Fitting an antibody to a CopC domain

A phenylalanine sits in a loop of the target, a CopC domain-containing protein from Burkholderiaceae, beside strands carrying histidines and charged side chains. The binder is an antibody Fv. Every structure and outcome here is a computer prediction, and none has been measured.

Target sequence: MSSPAKVRILFDGPLEPSFTTLTVTDASGKRVNVDKASVDPQQPAVVSVALPPLVAGHYTVHWAAVASDGHRTHGDYSFDVK

Starting design: VH: QVQLVQSGAEVKKPGASVKVSCKASGYTFTDYNMNWVRQAPGQGLEWMGWIAPSDGKTNYAQKVQGRVTMTADTSTSTAYMDLRSLRSDDTAVYYCARLQILVDIGWFDVWGQGTTVTVSS VL: DIVMTQTPLSLSVTPGQPASISCKSSQSVEDDQGDAYLYWYLQKPGQPPQLLIYKASNRASGVPDRFSGSGSGTDFTLKISRVEAEDVGIYYCMQVLTLRFTFGQGTKVEIK

Structure prediction before any mutation:
């Protein structure tokens, strides 16, 4: 894919912003996201993080979400930039 | 460098209140929860609660629920812990501690120097 | 709130000997994915607590490999394979599964 301007994840319920994280790393493990991720105050099930223009390579998204009721979940996924 | 600087020691009588301040510097204050932890003489650590400065949300330990109020002033990067209806067993050193989060891992990475609160007749 | 119970509350250890500390929680500290939100801290004399172990068994950066954590559900153990003089202090387990964190009572480790 081309270099995305952000990563955005929609969850099945509203999130606790201060415990919800979203980071992006390059193939060397270096963090590339510009600022801390944010939960959308108008859509509290949505978290996003801005990205700078990315060079071609392999990137991993690391996320952890805490629902408003305290349930925790986490995961990762990858994407490639051409 | 990241620093948490707390207000000075307090001596209080039973029934009074105490408000401890924690001035943060060297980082974006609104990016991290501030936690309060106390340690009575010769005792272990007791978590009291946290505040999220970004939106003012709090969570308090059950033992102090109803007697504590935590606030944050983002204009001065200062967190406050107000404990009311003091009892002798509230005598402790009170710490503020920043919660660092790396993905799903959260730990207290920076601590204030501690504020001694003595509650005595 | 989840109660964390440590045993023993005090250890006196000959240098180079092993030490073992138990932590039991009043309810499971695992999430739905099976990850345990059980942490271990060391508070050395005159210092703030420092993280040793996160998520039951993972050593924090810079922590020597003589420290190991294990356990699941409600039962957790911290082991020090060979206690050194610098390991003196109070060890705490802490759960962070819930948003209301709780510490164990602490285990004081000293050299005899």
């Amino acid at each position: 894919m081309s270099s995305p301007a952000k990563v955005r994840i929609l969850f099945d319920g509203p999130l606790e912003p201060s415990f919800t994280t979203l980071t992006v790393t390059d193939a060397s493990g270096k963090r590339v996201n510009v600022d801390k991720a944010s939960v959308d105050p108008q859509q509290p099930a949505v978290v996003s993080v801005a990205l700078p223009p990315l060079v071609a390579g392999h990137y991993t998204v690391h996320w952890a979400a805490v629902a408003s009721d305290g349930h925790r979940t986490h995961g990762d996924y990858s994407f490639d930039v051409k | 460098q990241v620093q948490l600087v707390q207000s000075g020691a307090e001596v209080k009588k039973p029934g009074a209140s105490v408000k401890v301040s924690c001035k943060a510097s060297g980082y974006t204050f609104t990016d991290y929860n501030m936690n309060w932890v106390r340690q009575a003489p010769g005792q272990g650590l007791e978590w009291m609660g946290w505040i999220a400065p970004s939106d003012g949300k709090t969570n308090y330990a059950q033992k102090v629920q109803g007697r504590v109020t935590m606030t944050a002033d983002t204009s001065t990067s200062t967190a406050y812990m107000d404990l009311r209806s003091l009892r002798s067993d509230d005598t402790a050193v009170y710490y503020c501690a920043r919660l660092q989060i790396l993905v799903d891992i959260g730990w207290f990475d920076v601590w204030g120097q501690g504020t001694t609160v003595t509650v005595s007749s | 709130d989840i109660v964390m119970t440590q045993t023993p509350l005090s250890l006196s250890v000959t240098p180079g000997q092993p030490a073992s500390i138990s932590c039991k929680s009043s309810q499971s500290v695992e999430d739905d994915q099976g990850d345990a939100y059980l942490y271990w801290y060391l508070q050395k004399p005159g210092q703030p607590p420092q993280l040793l172990i996160y998520k039951a068994s993972n050593r924090a950066s810079g922590v020597p490999d003589r420290f190991s954590g294990s356990g699941s559900g409600t039962d957790f153990t911290l082991k020090i394979s060979r206690v050194e003089a610098e390991d003196v202090g109070i060890y705490y387990c802490m759960q962070v599964l819930t948003l209301r964190f709780t510490f164990g009572q602490g285990t004081k480790v000293e050299i005899k």

Numbering is sequential along each chain. Antibody residues are marked heavy or light, and the rest are the target's. Each round tests an edit against the parent, the best design so far.

Q: What does heavy N33H do in CDR-H1?

A: It underperforms badly in silico. Heavy Asn33 hydrogen-bonds to Ser18, and a larger ring may not fit there. The variant cannot be placed reliably, so crowding is only a guess.

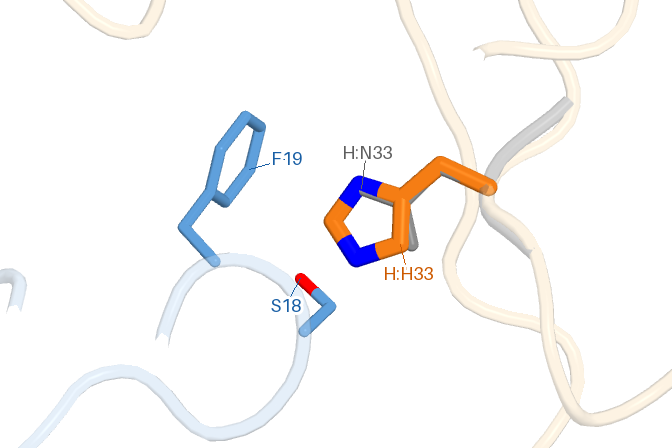
Heavy N33H is overlaid on the parent's pose near Ser18 and Phe19, with the old side chain gray, the new one orange and target residues blue. These views use one predicted model apiece and draw its polar contacts as dashes; a bond that most other predictions lack is treated as absent in the text.

Q: How does heavy D104Y fare in CDR-H3?

A: It is predicted to be deleterious. Heavy Asp104 rests against His74, which may prefer a small acidic neighbour to a bulky ring. The tyrosine's own contacts are uncertain.

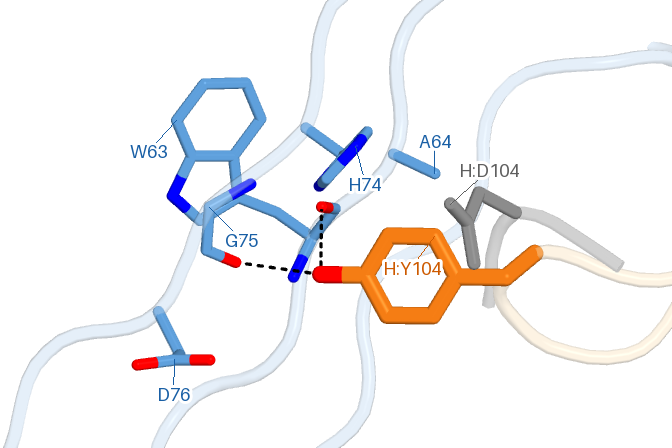
Heavy D104Y is shown with Trp63, Ala64, His74 and Asp76.

Q: What about heavy D31N in CDR-H1?

A: The edit is predicted to be neutral, and the parent stays. Both residues lie against Lys36 and make a backbone hydrogen bond with it, so the negative charge seems dispensable.

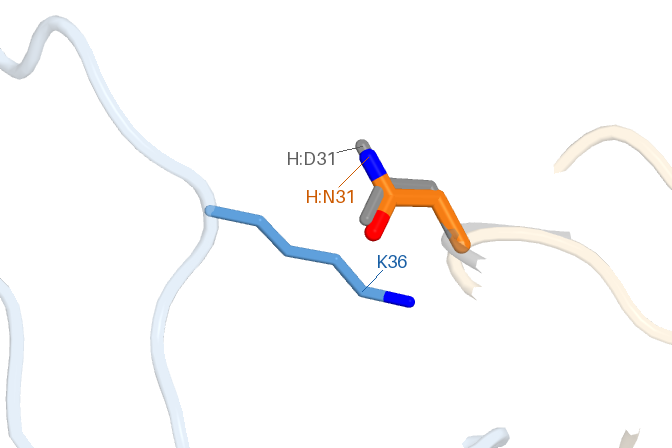
Heavy D31N appears beside Lys36.

Q: What follows from heavy K57F in CDR-H2?

A: The variant is less likely to bind, by the model. Heavy Lys57 forms a salt bridge with Glu16, which phenylalanine cannot do. That loss is a plausible cause, though no dependable structure confirms it.

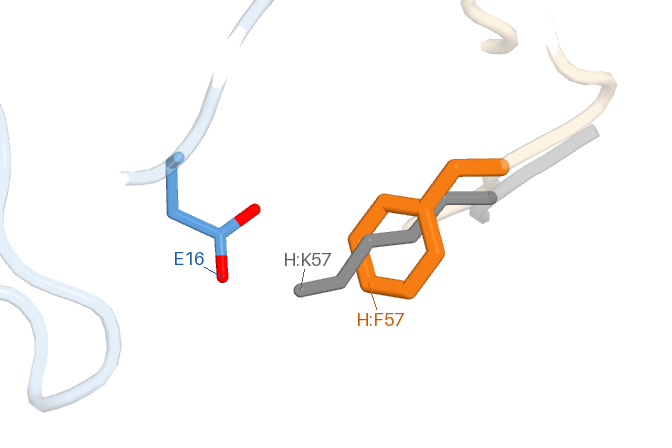
Heavy K57F is drawn with Glu16.

Q: How does light D31Q compare, in CDR-L1?

A: It underperforms in silico. Light Asp31 only grazes Arg72 and His74, and the variant's placement is unclear. The acid may complement the nearby arginine, but the contacts do not settle this.

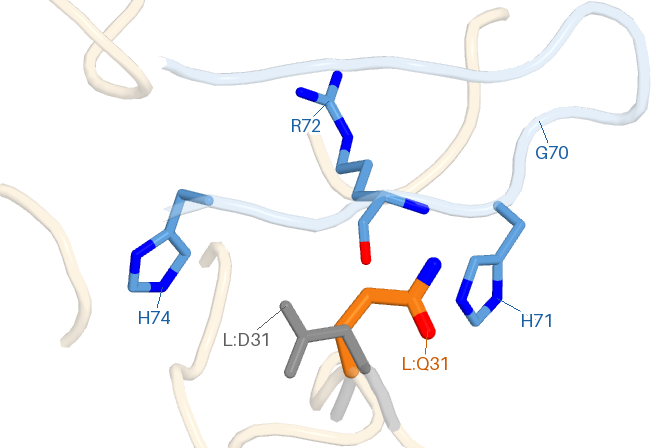
Light D31Q is shown near Gly70, His71, Arg72 and His74.

Q: What happens with heavy N33V?

A: It outperforms the starting design in silico and becomes the parent. The hydrogen bond to Ser18 gives way to packing against Phe19, while light Gln33 loses its bond to Thr73. Taken with the histidine result, this suggests a preference for something compact and nonpolar beside the target's ring.

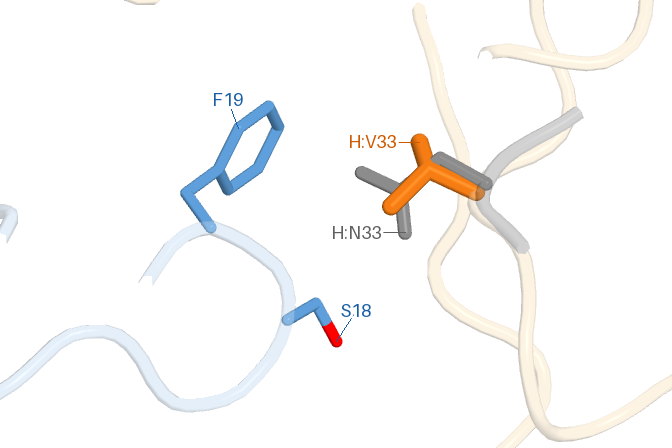
Heavy N33V appears with Ser18 and Phe19.

Q: What does heavy L99I do in CDR-H3?

A: It is predicted to be strongly deleterious. Heavy Leu99 presses against Phe19, whereas isoleucine hardly reaches it, and heavy Val103 loses its backbone hydrogen bond to Thr21. The isomers are the same size, so branching closer to the backbone probably spoils the fit.

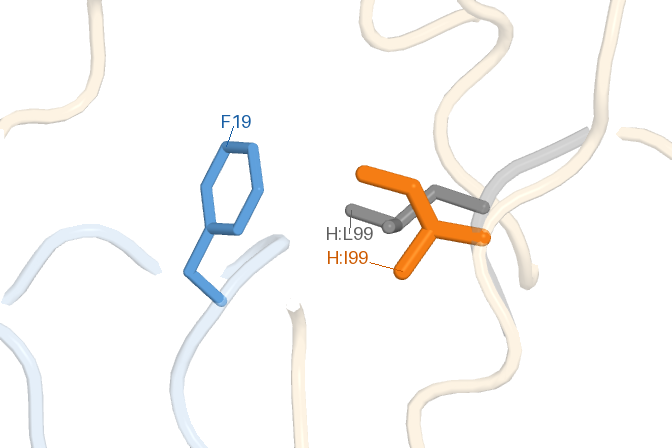
Heavy L99I is drawn beside Phe19.

Q: And heavy I101S, in the same loop?

A: By the model, binding is less likely. Heavy Ile101 covers both Phe19 and Thr21, but serine keeps only a faint contact with Thr21. The short polar side chain presumably leaves hydrophobic surface uncovered.

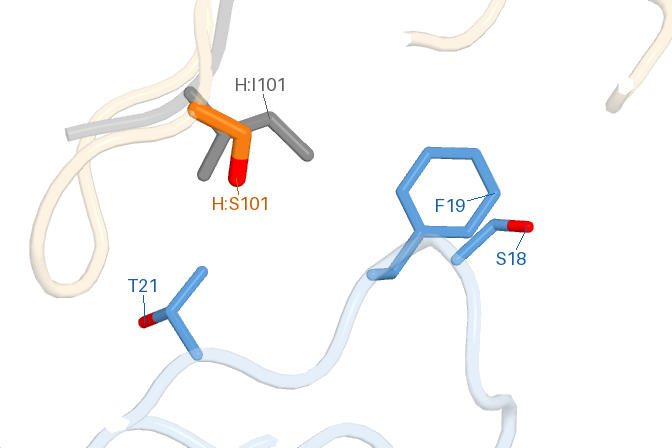
Heavy I101S is shown with Ser18, Phe19 and Thr21.

Q: How does light Q33L fare in CDR-L1?

A: It underperforms the parent in silico. Light Gln33 hydrogen-bonds to the backbone of His74, while leucine can only lean on that residue. Packing seems a poor substitute for satisfying a polar group on the strand.

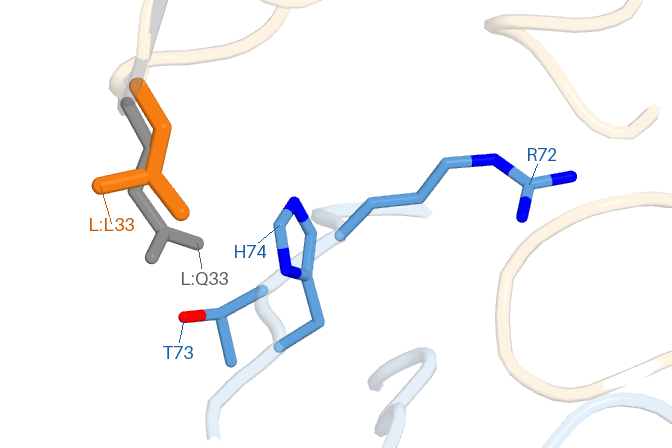
Light Q33L appears near Arg72, Thr73 and His74.

Q: What comes of heavy V103K in CDR-H3?

A: The edit is predicted to be beneficial and is carried forward. Valine sits against His62, whereas lysine lies along Trp63 and His74 and forms a salt bridge with Asp76. The backbone bond to Thr21 survives. Both reach and positive charge probably contribute.

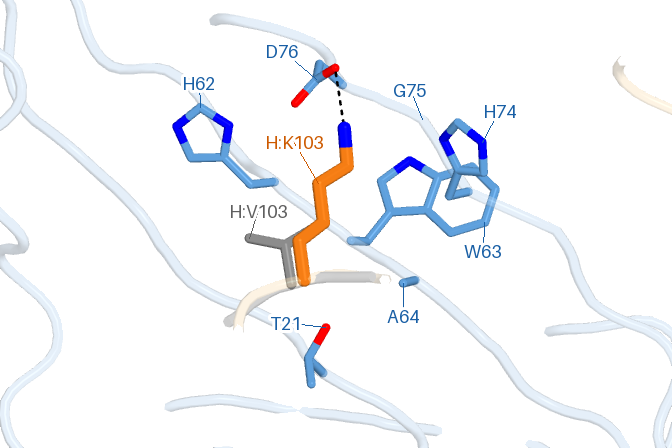
Heavy V103K is drawn with Thr21, His62, Trp63, His74 and Asp76.

Q: What about light L97Q in CDR-L3?

A: This variant is far less likely to bind, by the model. Light Leu97 makes a backbone hydrogen bond to Arg72, but glutamine merely brushes Gly70 and Arg72. Although CDR-L1 gains contacts with His74, heavy Lys103 loses its links to Thr21, Trp63 and Asp76, suggesting a shift across the interface.

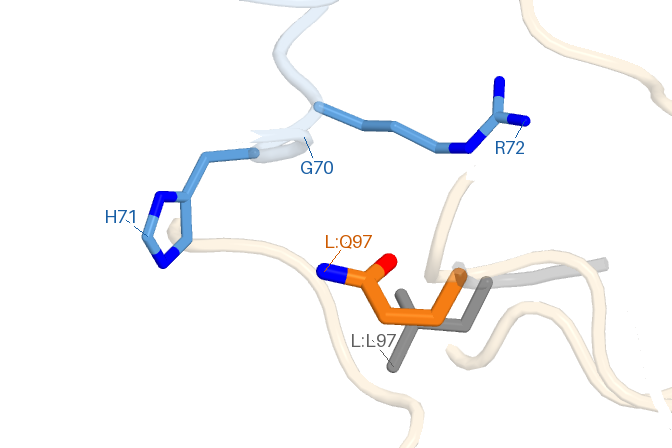
Light L97Q is shown with Gly70, His71 and Arg72.

Q: What does heavy S54T do in CDR-H2?

A: It performs about the same in silico and is not kept. Serine and threonine both just skim Ser18, so the added methyl group apparently has little to do.

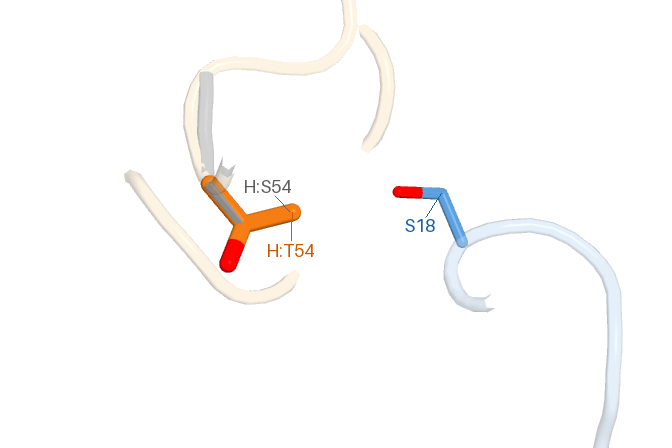
Heavy S54T appears beside Ser18.

Q: How does heavy D104Y fare on the current parent?

A: Here it is predicted to be severely deleterious. Tyrosine keeps the His74 contact and adds Ala64. However, heavy Lys103 loses its Trp63 packing and Asp76 salt bridge, and heavy Asp31 no longer rests on Lys36. The ring is disfavored on both parents, perhaps because its bulk disturbs the loop.

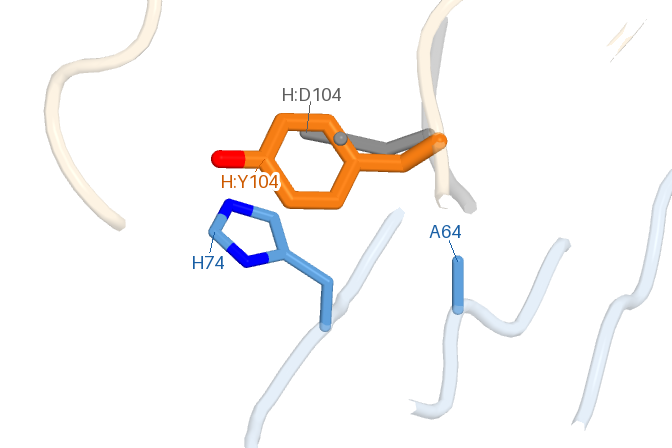
Heavy D104Y is drawn with Ala64 and His74.

Q: What happens with heavy A52Q in CDR-H2?

A: It underperforms by a wide margin in silico. Alanine scarcely meets Ser18, while glutamine packs against it and adds a hydrogen bond. These gains do not explain the result, though the longer side chain may be cramped.

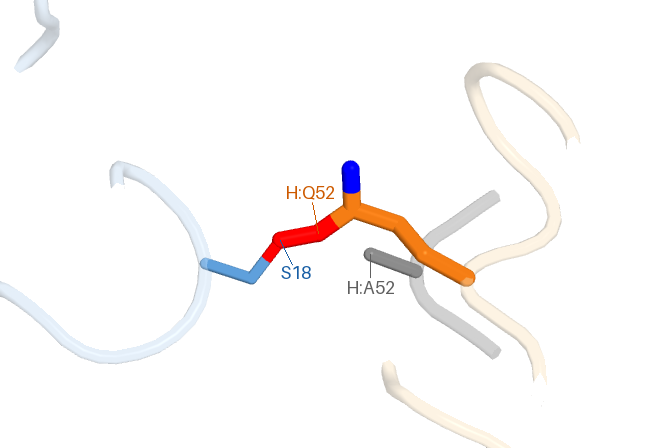
Heavy A52Q is shown next to Ser18.

Q: What about heavy G106W in CDR-H3?

A: The variant is more likely to bind, by the model, and becomes the parent. Glycine has no consistent target contact, whereas tryptophan spans Phe19, Val66 and Arg72, and heavy Asp104 gains a backbone hydrogen bond to Arg72. Filling this space seems to outweigh the losses: heavy Asp31 packing with Lys36, the light Asp32 bond to His71 and the light Leu97 backbone bond to Arg72.

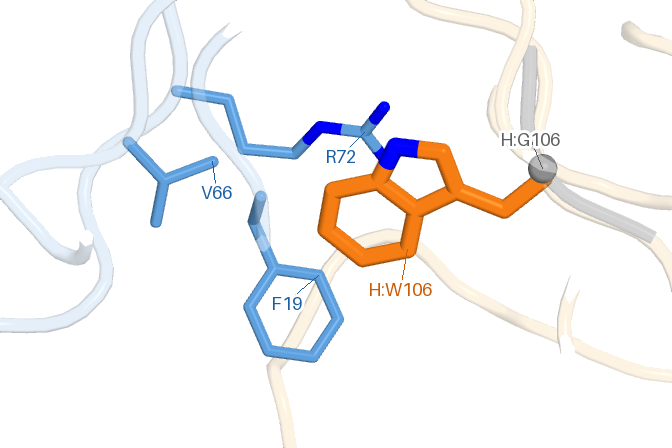
Heavy G106W appears with Phe19, Val66 and Arg72.

The best design combines heavy N33V, V103K and G106W. It far outperforms the start in silico, and its interface is predicted with confidence.

Final design: VH: QVQLVQSGAEVKKPGASVKVSCKASGYTFTDYVMNWVRQAPGQGLEWMGWIAPSDGKTNYAQKVQGRVTMTADTSTSTAYMDLRSLRSDDTAVYYCARLQILKDIWWFDVWGQGTTVTVSS VL: DIVMTQTPLSLSVTPGQPASISCKSSQSVEDDQGDAYLYWYLQKPGQPPQLLIYKASNRASGVPDRFSGSGSGTDFTLKISRVEAEDVGIYYCMQVLTLRFTFGQGTKVEIK

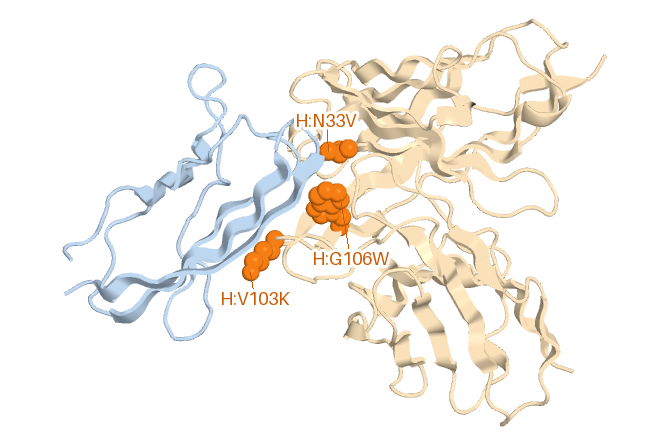
The whole final complex shows the target in pale blue, the binder in pale orange and side chains that differ from the start as orange spheres.

The predictions favor a close hydrophobic fit around Phe19: compact heavy Val33, aliphatic heavy Leu99, heavy Ile101 and light Leu99, and aromatic heavy Trp50 and heavy Trp106. They also favor positive partners for the target's acids, heavy Lys57 for Glu16 and heavy Lys103 for Asp76. His74 takes polar partners in heavy Asp104, light Gln33 and light Asp35, while backbone hydrogen bonds hold Thr21 and Arg72.

The model argues for keeping light Asp31 and light Leu97, and against added bulk at heavy positions 33, 52 and 104, altered branching at heavy 99, or a small polar residue at heavy 101. New contacts appear most useful when they preserve the Phe19 packing and the salt bridges.